# Changes to a minibinder against small ribosomal subunit protein uS7

The target was small ribosomal subunit protein uS7.

Target sequence: MPRKGPVAKRDVLPDPIYNSKLVTRLINKMMVDGKRGKSQAILYSAFDIIAQETGKDPMEVFEQAMKNIMPLLEVKARRVGGANYQVPIEVRADRRSTLGLRWLVNYARLRGEKTMEVRVAREIMDAANNTGASVKKREDTHKMADANRAFAHYRW

Starting binder sequence: MPLFDPNDPEDQDLMLAFAYQGDGYDPETRRRAREILERRGKDPDEMFAEFARLYREYKRAQQ

The two are predicted to dock like this:
Amino acid sequence: MPRKGPVAKRDVLPDPIYNSKLVTRLINKMMVDGKRGKSQAILYSAFDIIAQETGKDPMEVFEQAMKNIMPLLEVKARRVGGANYQVPIEVRADRRSTLGLRWLVNYARLRGEKTMEVRVAREIMDAANNTGASVKKREDTHKMADANRAFAHYRW
Amino acid sequence: MPLFDPNDPEDQDLMLAFAYQGDGYDPETRRRAREILERRGKDPDEMFAEFARLYREYKRAQQ
């Protein structure tokens, strides 16, 4: 097969339990060593924990968490005159979810709870309540974009 | 011009500390920013005041 043509978009099947492409993308992002079945079991256990602890539909909690994590602004590196600068840009919609899932998984992994399913559940529940490390990453990302605009002309 | 390297952890701490302007920010990051400024021979109070002014001008222009 020729390798010419545009790169195919990531098109995933909805997950079998919640019928959500976003859930499938989270399962895939959590995968270690190609072990998708283990990642899937961890994710569904995390959602069961969320349902048990909140009494809410875990999909609603997860969707609210993602809304609170996904950034609107970020900085992009640019090379001007041989020097590197950071330029604030608006994040495209497809990249917002990519960054949101990345941060959710990364910060869940850094949590101190004993199992990954508890770590993921707690990070999602915190983010749904607009707190936790993933939401802080979003806030800092937006502040960094603002700082790059506000201090663009500062000279020592 | 660009005195801040976004990939330098110290410059990241400085940028965030200046942009948050104190209250409601992580006290440890503010403390680290003051230590960085002192090591670089800068008066932290003067630097925070200057960057607070720059940030207010930026926000005002944003409407």

Nothing was measured in the lab: every structure and every outcome was a computed prediction.

## 1. F to M at position 18

The binder's F18, in helix 1, rested against the target's F151. Bearing methionine there, the binder was predicted to bind far less strongly than the starting design. The mutant could not be placed on the target with confidence, perhaps because a flexible chain supported F151 less well than a flat aromatic ring. The starting design remained the running best.

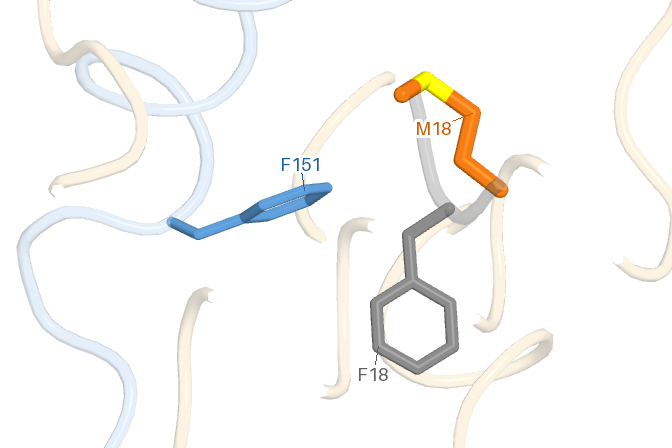
F to M at position 18 beside the target's F151, with the old side chain in gray, the new one in orange and the target in blue. Only one of the repeated predictions is pictured each time, with dashes for its possible hydrogen bonds; only those that persist from model to model count as bonds in the text.

## 2. M to K at position 47

In helix 3, the binder's M47 lay against the target's W156. Changing it to lysine lowered predicted affinity sharply and left no reliable model of the complex. A charged tip may have been poorly tolerated where a nonpolar side chain had met the tryptophan ring. The change was dropped.

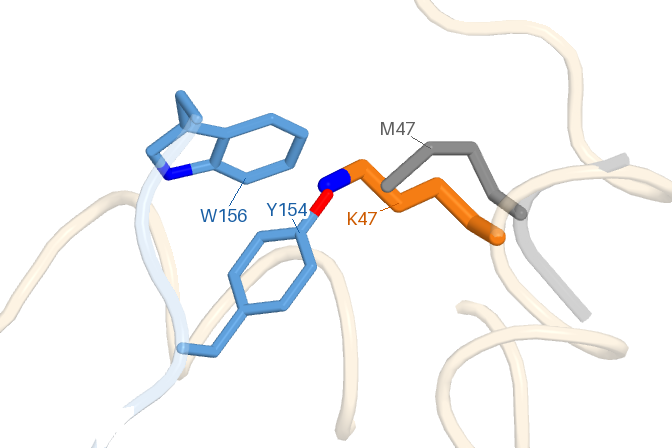
M to K at position 47, with the target's Y154 and W156.

## 3. Y to H at position 25

Y25 sat in a binder loop and had no consistent contact with the target. Incorporating histidine was predicted to reduce affinity greatly. No dependable binding mode emerged, and the contacts did not explain why, although the tyrosine may have helped shape its loop. Y25 was retained.

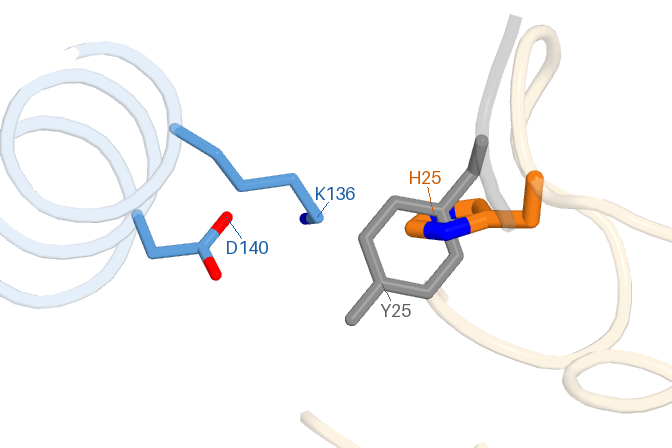
Y to H at position 25, with the target's K136 and D140.

## 4. P to K at position 2

P2, in the binder's N-terminal loop, had no regular partner on the target. The lysine mutant's predicted affinity was higher than that of the running best.

K2 formed hydrogen bonds with the target's W156, including one between the two backbones. Proline lacks a backbone NH and restricts the chain, so its removal may have mattered more than the added charge. Elsewhere, binder D26 gained a salt bridge with target K136, while binder Y55 lost contact with target A150. This mutant became the running best.

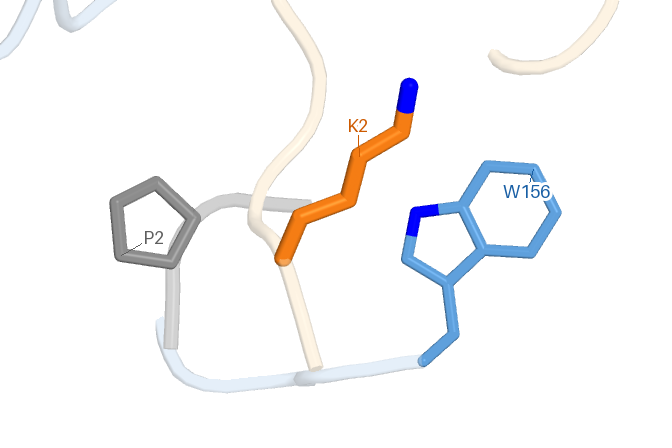
P to K at position 2, with the target's W156.

## 5. L to F at position 3

In the running best, the binder's loop residue L3 only grazed the target's Y85, A152, Y154, R155 and W156. With phenylalanine in its place, the binder was predicted to bind much less strongly. Its position on the target became uncertain, possibly because the larger ring did not fit with the rest of the binder as it then stood. The change was not carried forward.

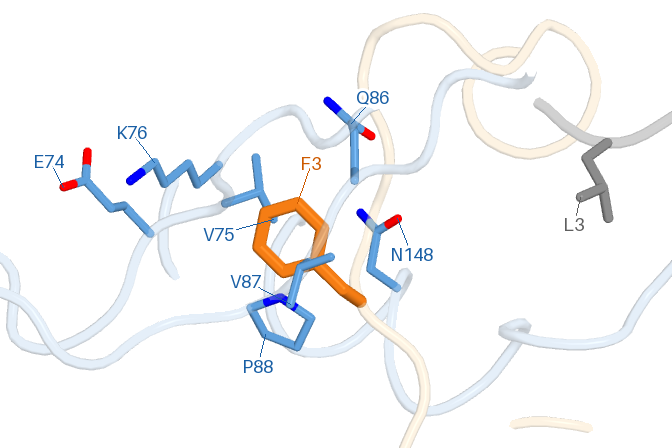
L to F at position 3, with target residues including Q86, V87, P88 and N148.

## 6. Changes at positions 3, 4, 23 and 51

This mutant combined L to F at position 3, F to L at position 4, D to E at position 23 and F to M at position 51. In the binder's loops, L3 had brushed the target's Y85 and C-terminal tail, F4 had leaned on target W156, and D23 had formed a salt bridge with target K143. Binder F51, in helix 3, had touched the target's F151 and Y154. Together, the changes raised predicted affinity.

F3 now lay along the target's H153, Y154 and R155, and L4 reached target F151 and Y154 as well as W156. E23 kept the salt bridge and added a backbone hydrogen bond to target K143, while M51 kept both aromatic partners. Binder N7 gained a hydrogen bond to target Q86, and binder L16 met target K143. The binder also gave up a hydrogen bond from K2 and some packing by E50 and L54.

Since F3 alone had been unfavorable, its effect seemed to depend on the other changes. A smaller neighbor at position 4 may have made room for it, but no single change could be credited. All four were carried into the new running best.

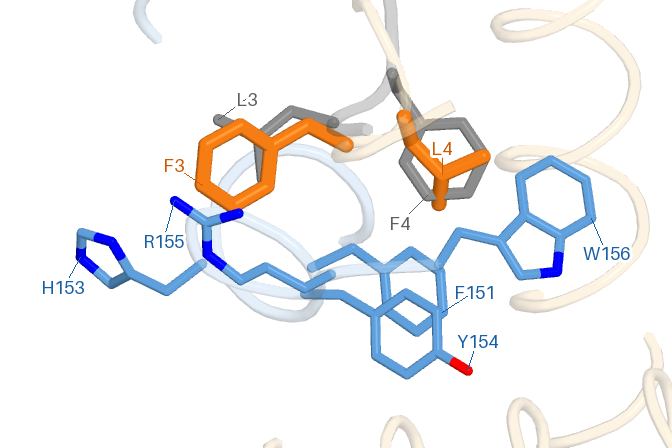
L to F at position 3 and F to L at position 4, with the target's F151, H153, Y154, R155 and W156.

## 7. Changes at positions 16, 26, 51 and 55

The changes were L to T at position 16, D to E at position 26, M to F at position 51 and Y to Q at position 55. Binder L16, in helix 1, had touched the target's D140 and K143. The binder's loop residue D26 had paired with target K136 while lying near the like charge of target D140. In helix 3, M51 had contacted the target's F151 and Y154, and Y55 the target's D146 and F151.

Incorporating all four was predicted to reduce affinity greatly, and no trustworthy complex was obtained. Smaller, more polar residues at positions 16 and 55 may have removed useful packing, though the effects could not be separated. The set was discarded.

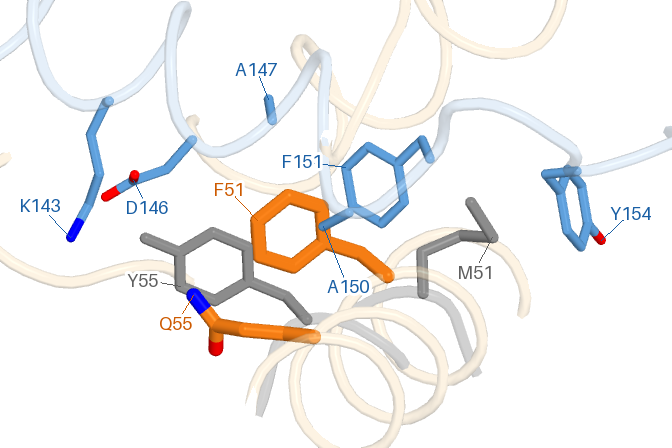
Y to Q at position 55 and M to F at position 51, with target residues including D146, F151 and Y154.

## 8. Changes at positions 2, 20, 23 and 58

This mutant carried K to R at position 2, Y to W at position 20, E to R at position 23 and Y to E at position 58. In the binder's loops, K2 had bonded backbone to backbone with target W156, and E23 had paired with target K143. Y20, in helix 1, had hydrogen-bonded to target D140 and touched target K143. Y58, in helix 3, had covered the target's R149 and A150.

Compared with the running best, the mutant's computed affinity was far lower, and its binding mode was unresolved. Repulsion was one plausible cause, since R23 would have put a positive charge beside target K143, but any of the four could have contributed. None was kept.

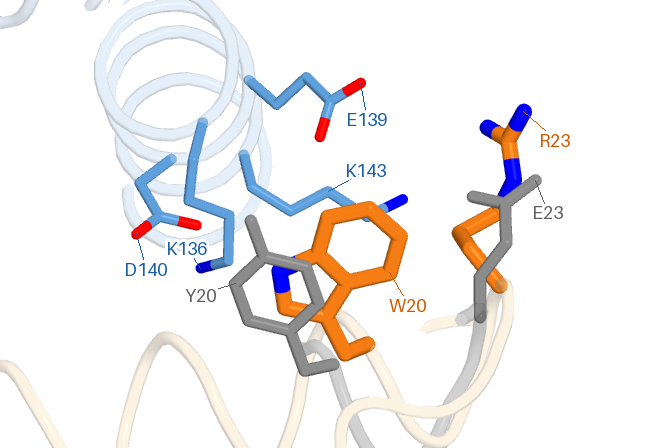
Y to W at position 20 and E to R at position 23, with the target's K136, E139, D140 and K143.

## 9. Changes at positions 1, 3, 12 and 19

Here M to V at position 1 and F to H at position 3 altered the binder's N-terminal loop, while Q to V at position 12 and A to W at position 19 altered helix 1. M1 had skimmed target W156, F3 had lain along target H153 to R155, and Q12 had met target M144. A19 had made only glancing contact with the target's K143, A147 and F151.

Bearing these changes, the binder was expected to bind far less strongly. It found no convincing placement. Tryptophan may have been too bulky for the space between position 19 and the target helix, although that change was not tested alone. The running best stood.

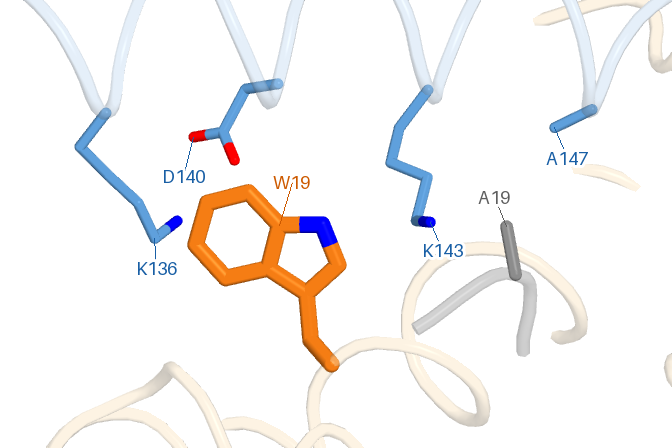
A to W at position 19, with the target's K136, D140, K143 and A147.

## 10. R to Y at position 40

The binder's R40, in helix 2, lay just within reach of the target's W156. Changing it to tyrosine lowered predicted affinity steeply, leaving the complex poorly defined. So faint a contact did not account for the loss, and the arginine may instead have supported the binder's own fold. R40 stayed.

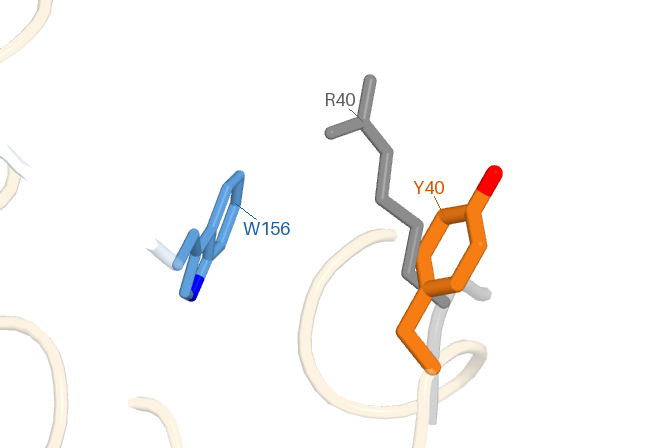
R to Y at position 40, with the target's W156.

## 11. E to R at position 38

E38, also in the binder's helix 2, made no lasting contact with the target. Incorporating arginine was predicted to reduce affinity greatly.

R38 did not engage the target either. However, binder M15 lost target F151, and target K143 lost both its packing with binder L16 and its backbone hydrogen bond with binder E23. The charge reversal may have acted indirectly by shifting the binder's helices. It was not adopted.

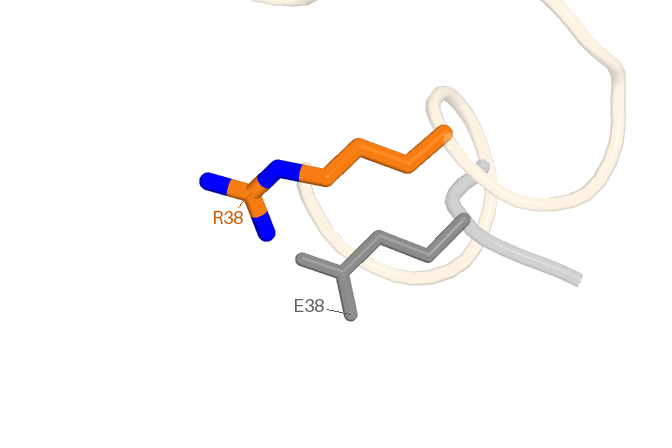
E to R at position 38, with no target residue near enough to draw.

## 12. M to L at position 51

The binder's M51 sat in helix 3 against the target's F151 and Y154. The leucine mutant's modelled affinity was far lower than that of the running best.

L51 still touched both rings, binder L16 gained target M144, and binder K42 gained a hydrogen bond to the backbone of target W156. Against that, binder L4 and M15 both lost target F151, and binder E23 lost its backbone hydrogen bond to target K143. Leucine's branched shape may have disturbed the way neighboring side chains closed around F151. Methionine was kept.

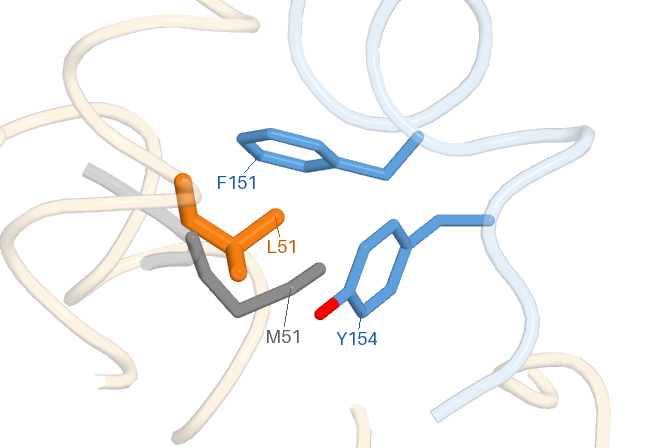
M to L at position 51, with the target's F151 and Y154.

## 13. M to L at position 15

From helix 1, the binder's M15 stretched across the target's M144, A147, N148 and F151. With leucine there, the binder was predicted to bind much less strongly and had no well-defined place on the target. Leucine, though similarly nonpolar, probably lacked the reach and flexibility to follow this stretch of helix. The change was dropped.

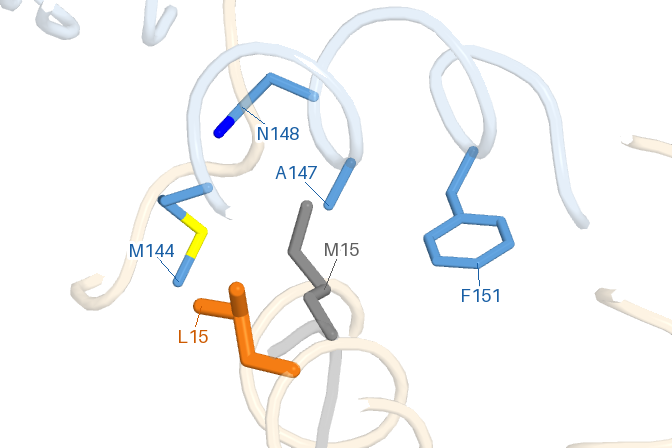
M to L at position 15, with the target's M144, A147, N148 and F151.

## 14. Y to R at position 58

The binder's Y58, in helix 3, lay over the target's R149 and A150. Changing it to arginine lowered predicted affinity by a wide margin. No reliable complex resulted, plausibly because an aromatic surface suited to target R149 had been replaced by a repelling charge. Y58 was retained.

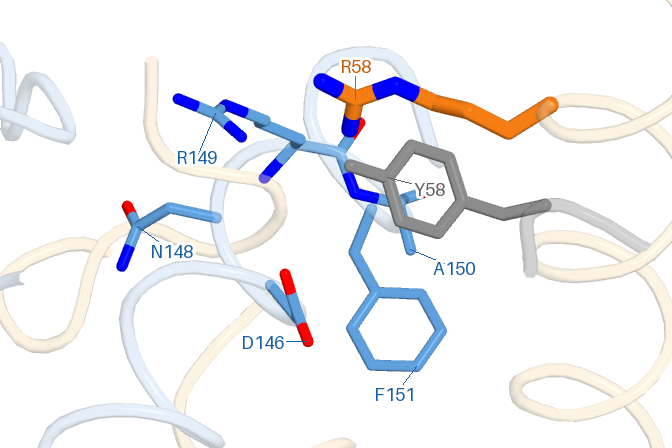
Y to R at position 58, with target residues including D146, R149 and A150.

## 15. Q to N at position 12

Q12, in the binder's helix 1, pressed against the target's M144. Incorporating asparagine was predicted to reduce affinity greatly, and the bound arrangement became uncertain. Being one methylene shorter and less favorable in helices, asparagine may have weakened both the contact and the helix. The running best was unchanged.

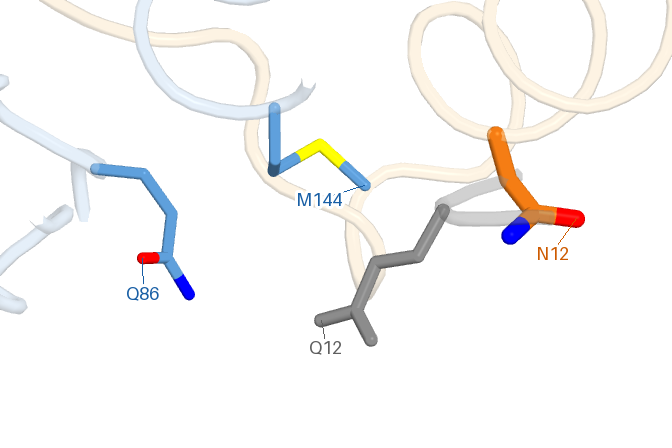
Q to N at position 12, with the target's Q86 and M144.

## 16. T to S at position 29

T29, in the binder's helix 2, had no persistent contact with the target. The serine mutant's predicted affinity was higher than that of the running best.

S29 had no regular target partner either, and the one contact gained was far away, between binder M1 and target Y154. The contacts offered no direct explanation, though a small adjustment within the binder was possible. The change was carried forward.

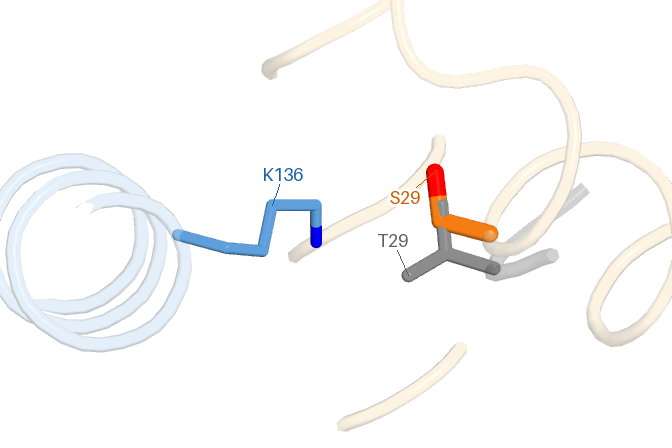
T to S at position 29, with the target's K136.

## The overall best design

Mutant 16 was the overall best, with a confidently modelled interface and predicted binding far better than that of the starting design. It carried P to K at position 2, L to F at position 3, F to L at position 4, D to E at position 23, T to S at position 29 and F to M at position 51.

Final binder sequence: MKFLDPNDPEDQDLMLAFAYQGEGYDPESRRRAREILERRGKDPDEMFAEMARLYREYKRAQQ

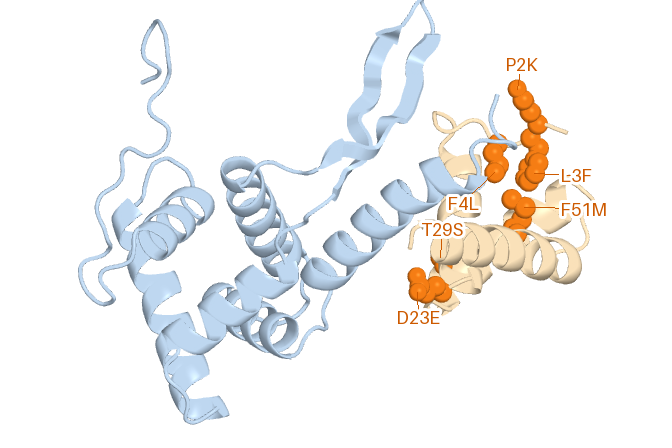
The whole final complex, with the target in pale blue, the binder in pale orange and the side chains that differ from the start as orange spheres.

## What this target wanted from a binder

The predictions favored a nonpolar cluster around the target's F151, built from binder L4, M15, F18, M51 and Y55. Shape mattered: methionine was strongly preferred to leucine at positions 15 and 51, and phenylalanine to methionine at position 18. They also favored an N-terminal loop that could lie along the target's tail, with lysine rather than proline at position 2 and with binder F3 and L4 bonding backbone to backbone with target Y154. F3 was favored only alongside other changes.

Along the target helix, the best design covered target M144 with binder Q12, M15 and L16, and target R149 with the ring of binder Y58. Binder Y20 hydrogen-bonded to target D140. Charges were complementary, with the binder's acidic E23 and D26 facing target K143 and K136, and its basic K59 facing target D146.

The predictions argued against shortening position 12 or placing a positive charge at 38, 47 or 58. A bulky residue at 19 and a positive one at 23 were suspect, but were seen only in combination. Positions with little or no target contact also needed care: histidine at 25 and tyrosine at 40 were strongly disfavored, while serine was preferred to threonine at 29.